Q: The target is a transcriptional regulator from Liquorilactobacillus, or possibly one domain of it: METSTFNYIAQIISEYPITDMYIGRLEKEKEITVVKHKELVYLRDNQRAVGRVLKKCITSVGKGVFDNITYDIIYELYLRETAILNLDGIANKTHLSVSQVKKRRQAFFKEVARERGIRI

The starting minibinder is: QLNFYERRAALKQEIEDAQALVFNGDDDDDDDDDSDGSDSSSSSGYLSDASIERRIQYKQKRREFFNFMANYDDDELQ

This is the structural model for those sequences.
């Protein structure tokens, strides 16, 4: 995955915990300007993509590596209010090698990209 | 022409700069995935104080951008 695509996907994952707050403020039933409407669509598309992949992990309905362990990896790296663990710490917590943690992260990122319509 | 659009672009750039320090930075980003030297420099498993601070700054910049977007309709040429 190209670095710019990786960073973009990392950004929208890290924004997921506060996206509802942003959307709520924009949806306060007022006349929505074109700029605010575009921002709302952007936020909803991001939220939907990340949420769908997270749901696969939480419900274990995805294939292969989309399970609760992968959810924990993404949570520690991107969703936690203040990240504390590096990859070694996450590998220890999940009882995986660092290589396995990276592969699970990569699979998650590729799936988010697919949900957003971004090819590898 | 558009003071709003210039402000928005500047804030977006600040967020992109802060994001790059978090996700491209020299903390624990191991993204190339190839011969990634398997960094085990942190035997403790914890992020450095500098890495944590960069993540805090990134979150603050996102909040500033959101506040700008939420309030820009009231910015009627002052």
């Amino acid at each position: 995955m190209e670095t710019s695509t990786f960073n973009y996907i990392a950004q929208i994952i890290s924004e997921y915990p506060i996206t509802d707050m942003y959307i709520g403020r924009l949806e306060k039933e007022k006349e929505i300007t074109v700029v605010k409407h575009k921002e709302l669509v952007y936020l909803r598309d991001n939220q939907r993509a990340v949420g769908r992949v997270l749901k696969k992990c939480i419900t274990s309905v995805g294939k292969g590596v989309f399970d609760n362990i992968t959810y924990d990896i993404i949570y520690e790296l991107y969703l936690r209010e203040t990240a504390i663990l590096n990859l070694d710490g996450i590998a220890n917590k999940t009882h995986l090698s660092v290589s396995q943690v990276k592969k699970r992260r990569q699979a998650f990122f590729k799936e988010v990209a697919r949900e957003r319509g971004i090819r590898i | 022409q558009l003071n709003f659009y210039e402000r928005r672009a500047a804030l977006k750039q600040e967020i992109e700069d802060a994001q790059a320090l978090v996700f491209n930075g020299d903390d624990d980003d191991d993204d190339d995935d190839d011969s990634d030297g398997s960094d085990s420099s942190s035997s403790s498993g914890y992020l450095s104080d500098a890495s944590i601070e960069r993540r805090i700054q990134y979150k603050q910049k996102r909040r500033e951008f959101f506040n700008f977007m939420a309030n820009y309709d009231d910015d009627e040429l002052q």

A: All structures and outcomes here come from prediction, and none from a binding experiment.

Q: The first step is F66D in the binder's third helix, where the phenylalanine rests against target Y22 and R25. What happens?

A: Predicted affinity is lower, and the binder can no longer be placed with confidence. A short, acidic side chain probably cannot replace the ring's nonpolar surface, though the uncertain pose leaves that untested. The starting design remains the parent, the design each new swap is made in and compared with.

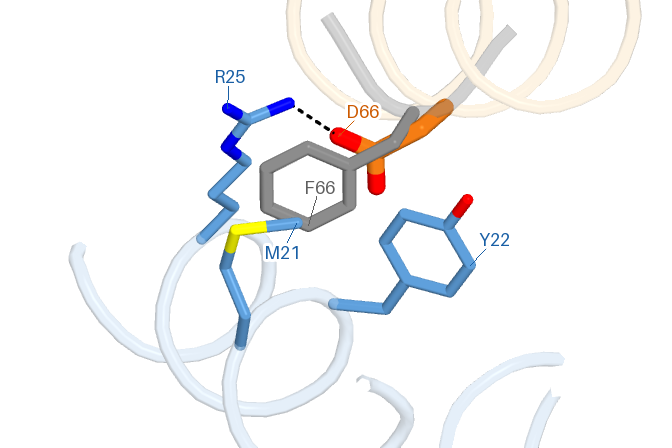
F66D near target M21, Y22 and R25, with the old side chain gray, the new one orange and target residues blue. Dashes in these pictures mark polar contacts in a single prediction; some don't hold up in repeat predictions, and the text doesn't count them.

Q: What about A70V, a turn further along? The alanine's only contact is a backbone hydrogen bond to target K36.

A: This swap is predicted to be beneficial and joins the parent. Valine keeps that bond and reaches target Y22 and L26, probably covering nonpolar surface that alanine leaves open. Binder F66 shifts from target R25 toward E15 and L43, and binder N67 gains a hydrogen bond to target Y22. Polar links from binder R8 and Y58 to target E39 and S14 disappear.

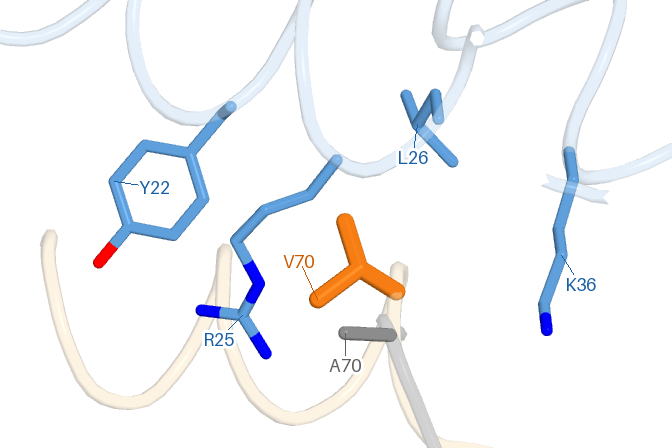
A70V with target Y22, R25, L26 and K36.

Q: In the same helix, R62 lies along target Q11 and E15 and forms a salt bridge with E15. How does R62L fare?

A: Predicted affinity is higher, so L62 is carried forward. Leucine settles against target S14 and E15, while binder Y58 meets S14 too. Binder K59 moves its hydrogen bonds from the target backbone at R80 and E81 to S14 and Y78. A compact nonpolar group may let the helix sit better, outweighing an exposed salt bridge that competes with water.

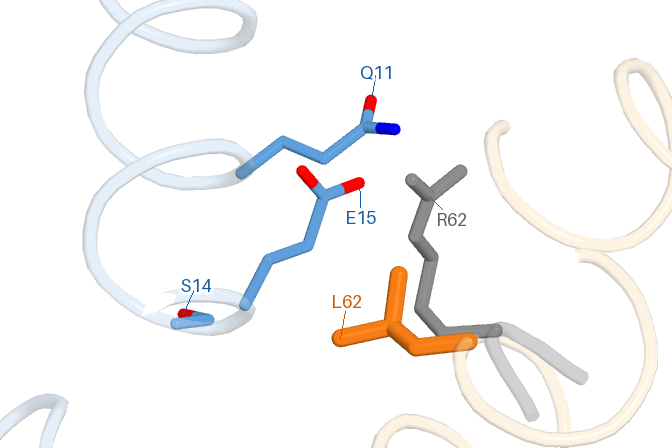
R62L with target Q11, S14 and E15.

Q: Next are Y46H and N67K together. Loop residue Y46 contacts target L85 and bonds to N86 through its backbone, while N67 hydrogen-bonds to target Y22 and R25.

A: The predicted effect is strongly negative, and both are dropped. Histidine only grazes target I84, L85 and N86. Lysine still touches target Y22 but loses the hydrogen bonds and brings positive charge near R25. A loosened loop or charge repulsion could be responsible, and this step cannot separate them.

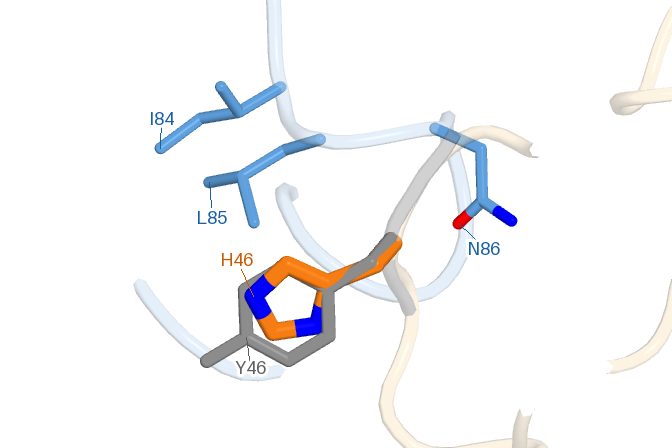
Y46H with target I84, L85 and N86.

Q: And R63Y? This third-helix arginine leans on target I18 and pairs with target E81.

A: It is disfavored by the calculation, so arginine stays. Tyrosine contacts target I18 and Y22, and binder R8 regains its salt bridge to target E39, but the E81 pairing is gone. Arginine probably suits this spot because it offers both a nonpolar stem and a charged tip.

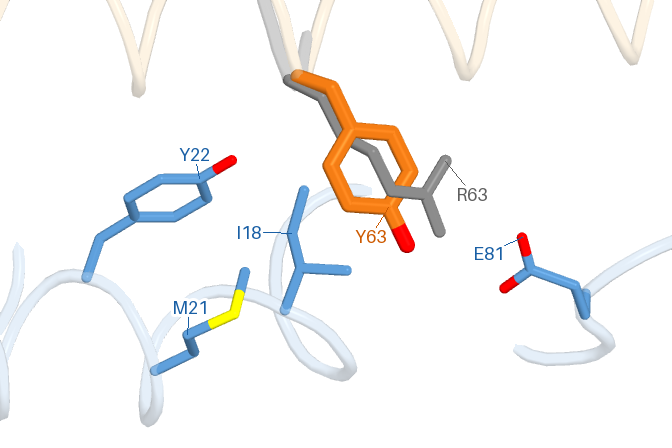
R63Y with target I18, M21, Y22 and E81.

Q: In the loop after that helix, Y72 hydrogen-bonds to target T33 and covers V35 and K36. What does Y72T do?

A: It is predicted to be neutral, and the parent is unchanged. Threonine makes no lasting contact, and binder D74 drifts near the like-charged target E29. The ring's contacts apparently contribute little overall.

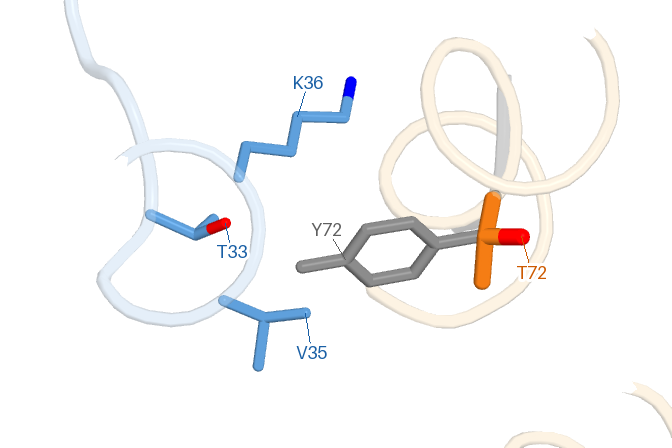
Y72T with target T33, V35 and K36.

Q: S43, in the second helix, hydrogen-bonds to target D88. What follows from S43Y?

A: Predicted affinity is about the same, so serine is retained. Tyrosine finds no steady partner, which suggests that the bond to D88 is dispensable.

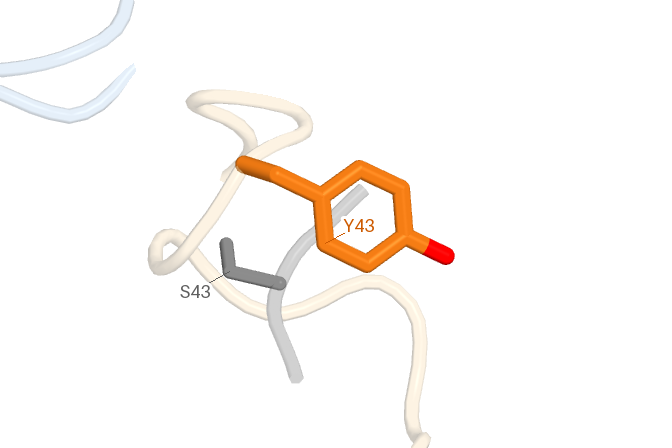
S43Y, with the old binder overlaid on the new pose and no target residue near enough to draw.

Q: Now F66R with Y72S. The parent's F66 sits among target E15, I18, Y22 and L43, and Y72 still meets target T33, V35 and K36.

A: The pair is predicted to be neutral and is not kept. Arginine holds on to target Y22 and L43 and forms salt bridges with E15 and E39, while serine loses hold of the target. The bridges may simply make up for the lost aromatic contacts.

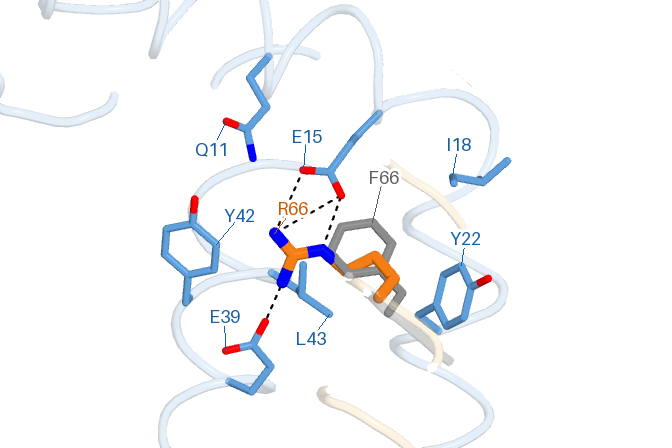
F66R with target Q11, E15, I18, Y22, E39, Y42 and L43.

Q: What of Q19N with L62A? Q19, in the first helix, touches target N7 and hydrogen-bonds to its backbone; L62 lies against target S14 and E15.

A: Together they are expected to reduce affinity, and neither is adopted. Asparagine preserves the N7 contacts, but alanine no longer reaches the target and binder Y58 leaves target S14. New links from binder G25 and D29 to target N7 and K102 do not compensate. A gap at position 62 is a plausible cause, though neither swap is isolated.

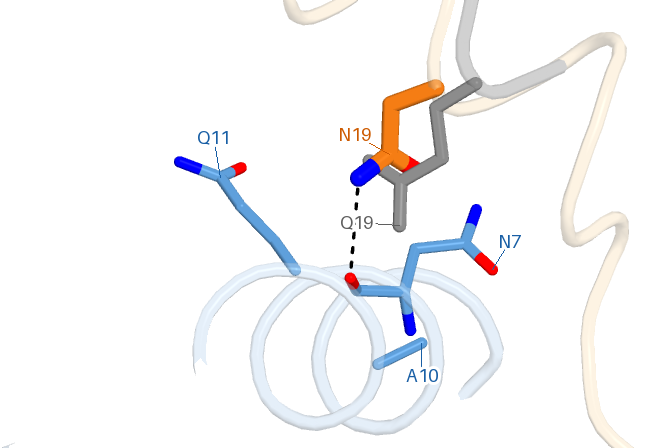
Q19N with target N7, A10 and Q11.

Q: The next step combines S43V and Y58W. The serine bonds to target D88, and the third-helix tyrosine rests on target S14.

A: The predicted effect is negative, so the parent stands. Valine has no stable contact. Tryptophan stays on target S14, but binder L62 loses that residue and binder K59 loses its bond to target Y78. Since the D88 bond seemed dispensable earlier, crowding by the larger ring is the likelier explanation, although valine is not ruled out.

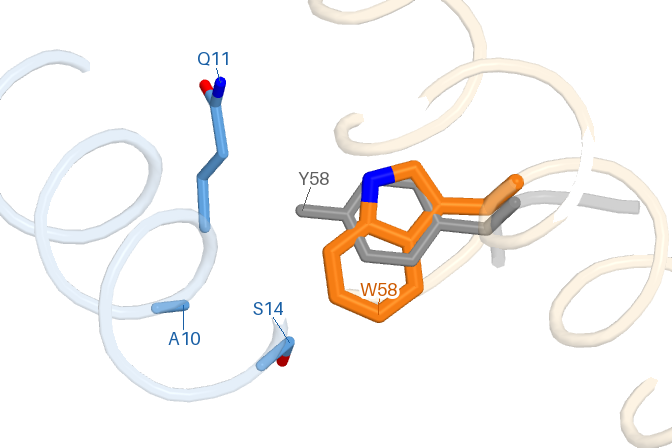
Y58W with target A10, Q11 and S14.

Q: How about F66Y alone, in that patch of target E15, I18, Y22 and L43?

A: Predicted affinity is essentially unchanged, and phenylalanine remains. Tyrosine gives up target I18, keeps the other neighbors and hydrogen-bonds to E15, while binder R63 adds a backbone bond to target Y22. The site seems to accept a polar tip on a large side chain.

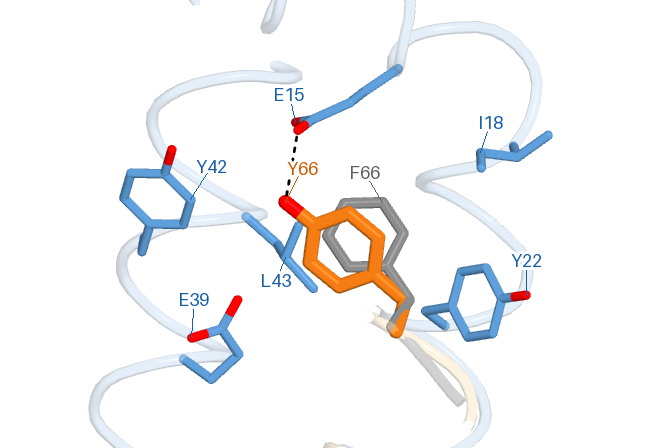
F66Y with target E15, I18, Y22, E39, Y42 and L43.

Q: In the first helix, F4 contacts target V35 and I15 just brushes target Q11. What comes of F4T with I15L?

A: The combination is predicted to be deleterious and is set aside. Neither new residue stays in touch with the target. Binder Q19 moves from target N7 to Q11, binder K59 loses its bond to target Y78, and binder L62 picks up target I18. Uncovering V35 or shifting the helix could each explain the result.

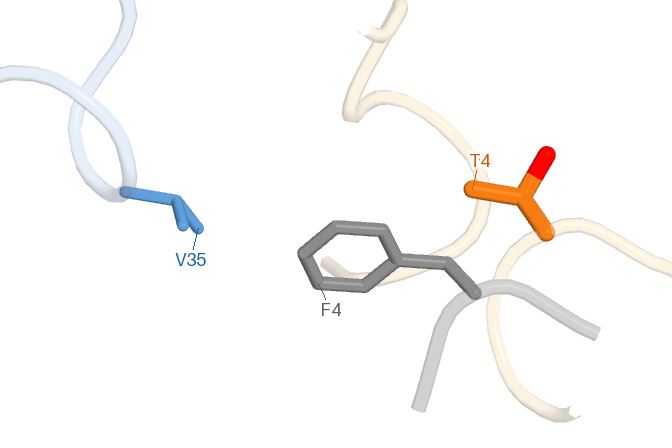
F4T with target V35.

Q: Consider N67D with Y72T, replacing the partner of target Y22 and R25 and the ring beside target T33, V35 and K36.

A: The predicted effect is neutral, with no change of parent. Aspartate keeps the bond to target Y22 and forms a salt bridge with R25; threonine makes just a backbone bond to target K36. Binder L77 reaches target T33, and binder D74 pairs with target K36 but nears E29. As Y72T alone is also neutral, aspartate appears to serve about as well as asparagine.

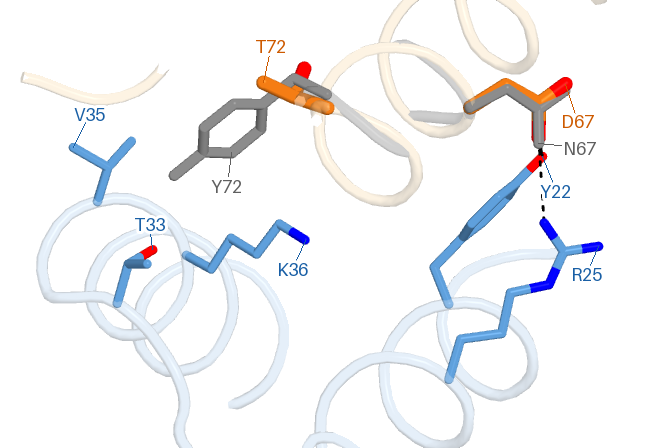
N67D and Y72T with target Y22, R25, T33, V35 and K36.

Q: And L62P with F66M? The leucine touches target S14 and E15, and the phenylalanine spans target E15, I18, Y22 and L43.

A: The calculation disfavors them, and both are discarded. Proline retains only target E15, and methionine only E15 and Y22, although binder Q19 and Y58 find new hydrogen bonds around target A10 and Q11. Proline also lacks the backbone NH that a helix uses, so distortion may add to the thinner packing. Neither swap can be singled out.

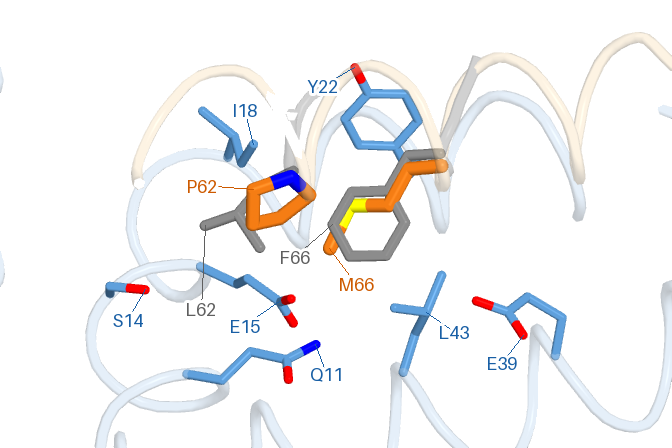
F66M and L62P with target Q11, S14, E15, I18, Y22, E39 and L43.

Q: What does F4V do by itself to the ring's contact with target V35?

A: It is expected to reduce affinity, so F4 stays. Valine falls short of V35, and binder Y72 comes away from it as well. Salt bridges from binder R8 and D74 to target E39 and K36 appear, though D74 also approaches target E29. Both smaller residues tried here lose V35, suggesting that reach matters.

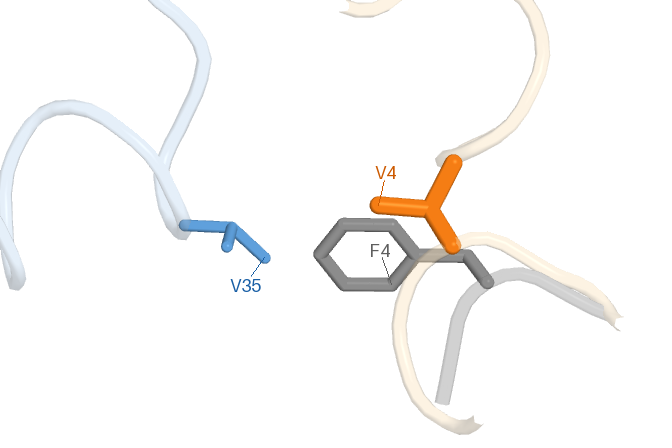
F4V with target V35.

Q: D29, in the binder's acidic loop, lies against target K102. What about D29W?

A: Predicted affinity holds level, and the swap is not taken up. Tryptophan contacts target F6 and R105, with a backbone bond to the latter. The loop is probably flexible, so pinning it may cost as much as the contacts return.

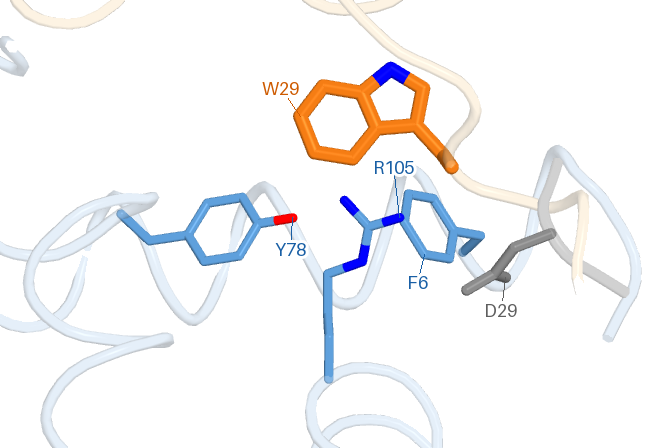
D29W with target F6, Y78 and R105, the old binder overlaid on the new pose.

Q: Next, F66R is paired with D73S. F66 still faces target E15, I18, Y22 and L43, while loop residue D73 has no regular partner.

A: This pair is expected to enhance affinity, and both swaps enter the parent. Arginine bridges target E15 and E39 while lying against Y22 and L43. Serine makes no steady contact, but binder L77 now meets target T33. Arginine plausibly suits this mixed acidic and nonpolar patch, and removing an acid may help the tail settle. F66R is neutral alongside Y72S, however, and neither swap is tried alone, so the credit stays with the pair.

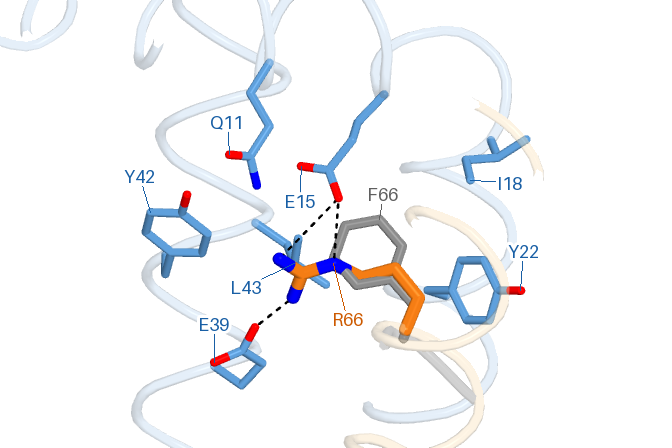
F66R with target Q11, E15, I18, Y22, E39, Y42 and L43.

Q: What about D31E and D33E, at acidic loop positions with no consistent target contact?

A: They are predicted to be neutral and are left out. The glutamates also stay clear of the target, as might be expected for like-for-like swaps in an exposed loop. Elsewhere, binder V70 adds a contact with target R25.

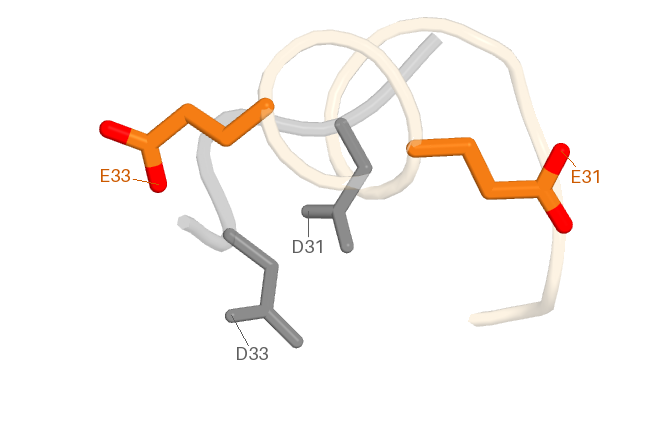
D31E and D33E, with the old binder overlaid on the new pose and no target residue within drawing range.

Q: And R8V with R55L? R8, in the first helix, now has no steady target partner, and R55, in the third, only skims target A83.

A: Predicted affinity is far lower, no reliable pose emerges, and the parent is kept. The old contacts do not explain this. The arginines might support the binder's own fold or offset its many acidic residues, but that is conjecture.

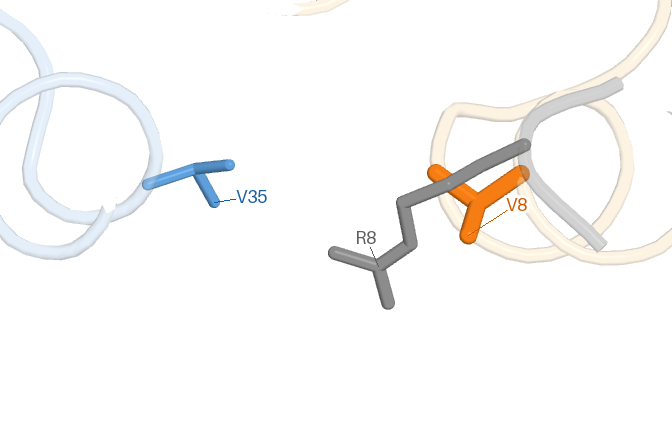
R8V with target V35, the variant overlaid on the earlier design's pose.

Q: Which design is best overall?

A: The one carrying R62L, F66R, A70V and D73S. The calculation strongly favors it over the start and is confident of its interface: QLNFYERRAALKQEIEDAQALVFNGDDDDDDDDDSDGSDSSSSSGYLSDASIERRIQYKQKLREFRNFMVNYSDDELQ

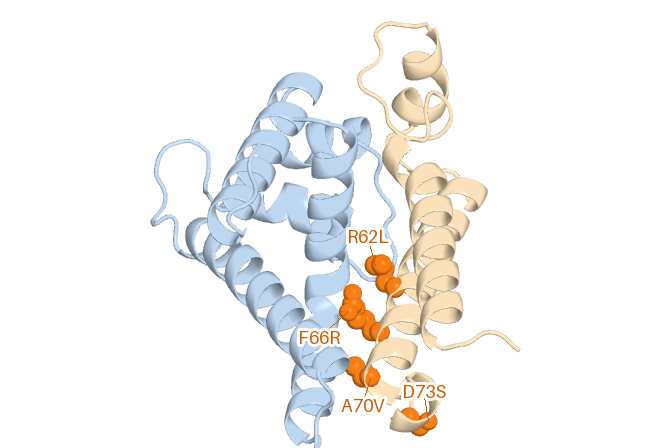
The final complex, with the target pale blue, the binder pale orange and side chains that differ from the start as orange spheres.

Q: What does this target want from a binder?

A: The predictions favor a third helix that combines nonpolar packing with well-placed charge. That means leucine at 62 against target S14 and E15, valine at 70 against target Y22 and L26, and arginine at 63 spanning target I18 and E81. Position 66 suits a large side chain: an aromatic ring or, in the best design, arginine bridging target E15 and E39, accompanied by S73. Position 67 takes asparagine or aspartate facing target Y22 and R25.

Beyond that helix, they favor a large nonpolar residue at 4 to reach target V35. The best design also keeps binder Q19 on target N7, binder F23 on target A10 and Y78, and the binder's G45–L47 loop along target A83–N86, although these contacts are not tested individually. Binder positions 29, 31, 33, 43 and 72 look tolerant.

The predictions argue against aspartate at 66, tyrosine at 63 and shrinking F4. On evidence from paired swaps only, they also discourage alanine or proline at 62, tryptophan at 58, Y46H with N67K, and replacing R8 and R55 together with nonpolar residues.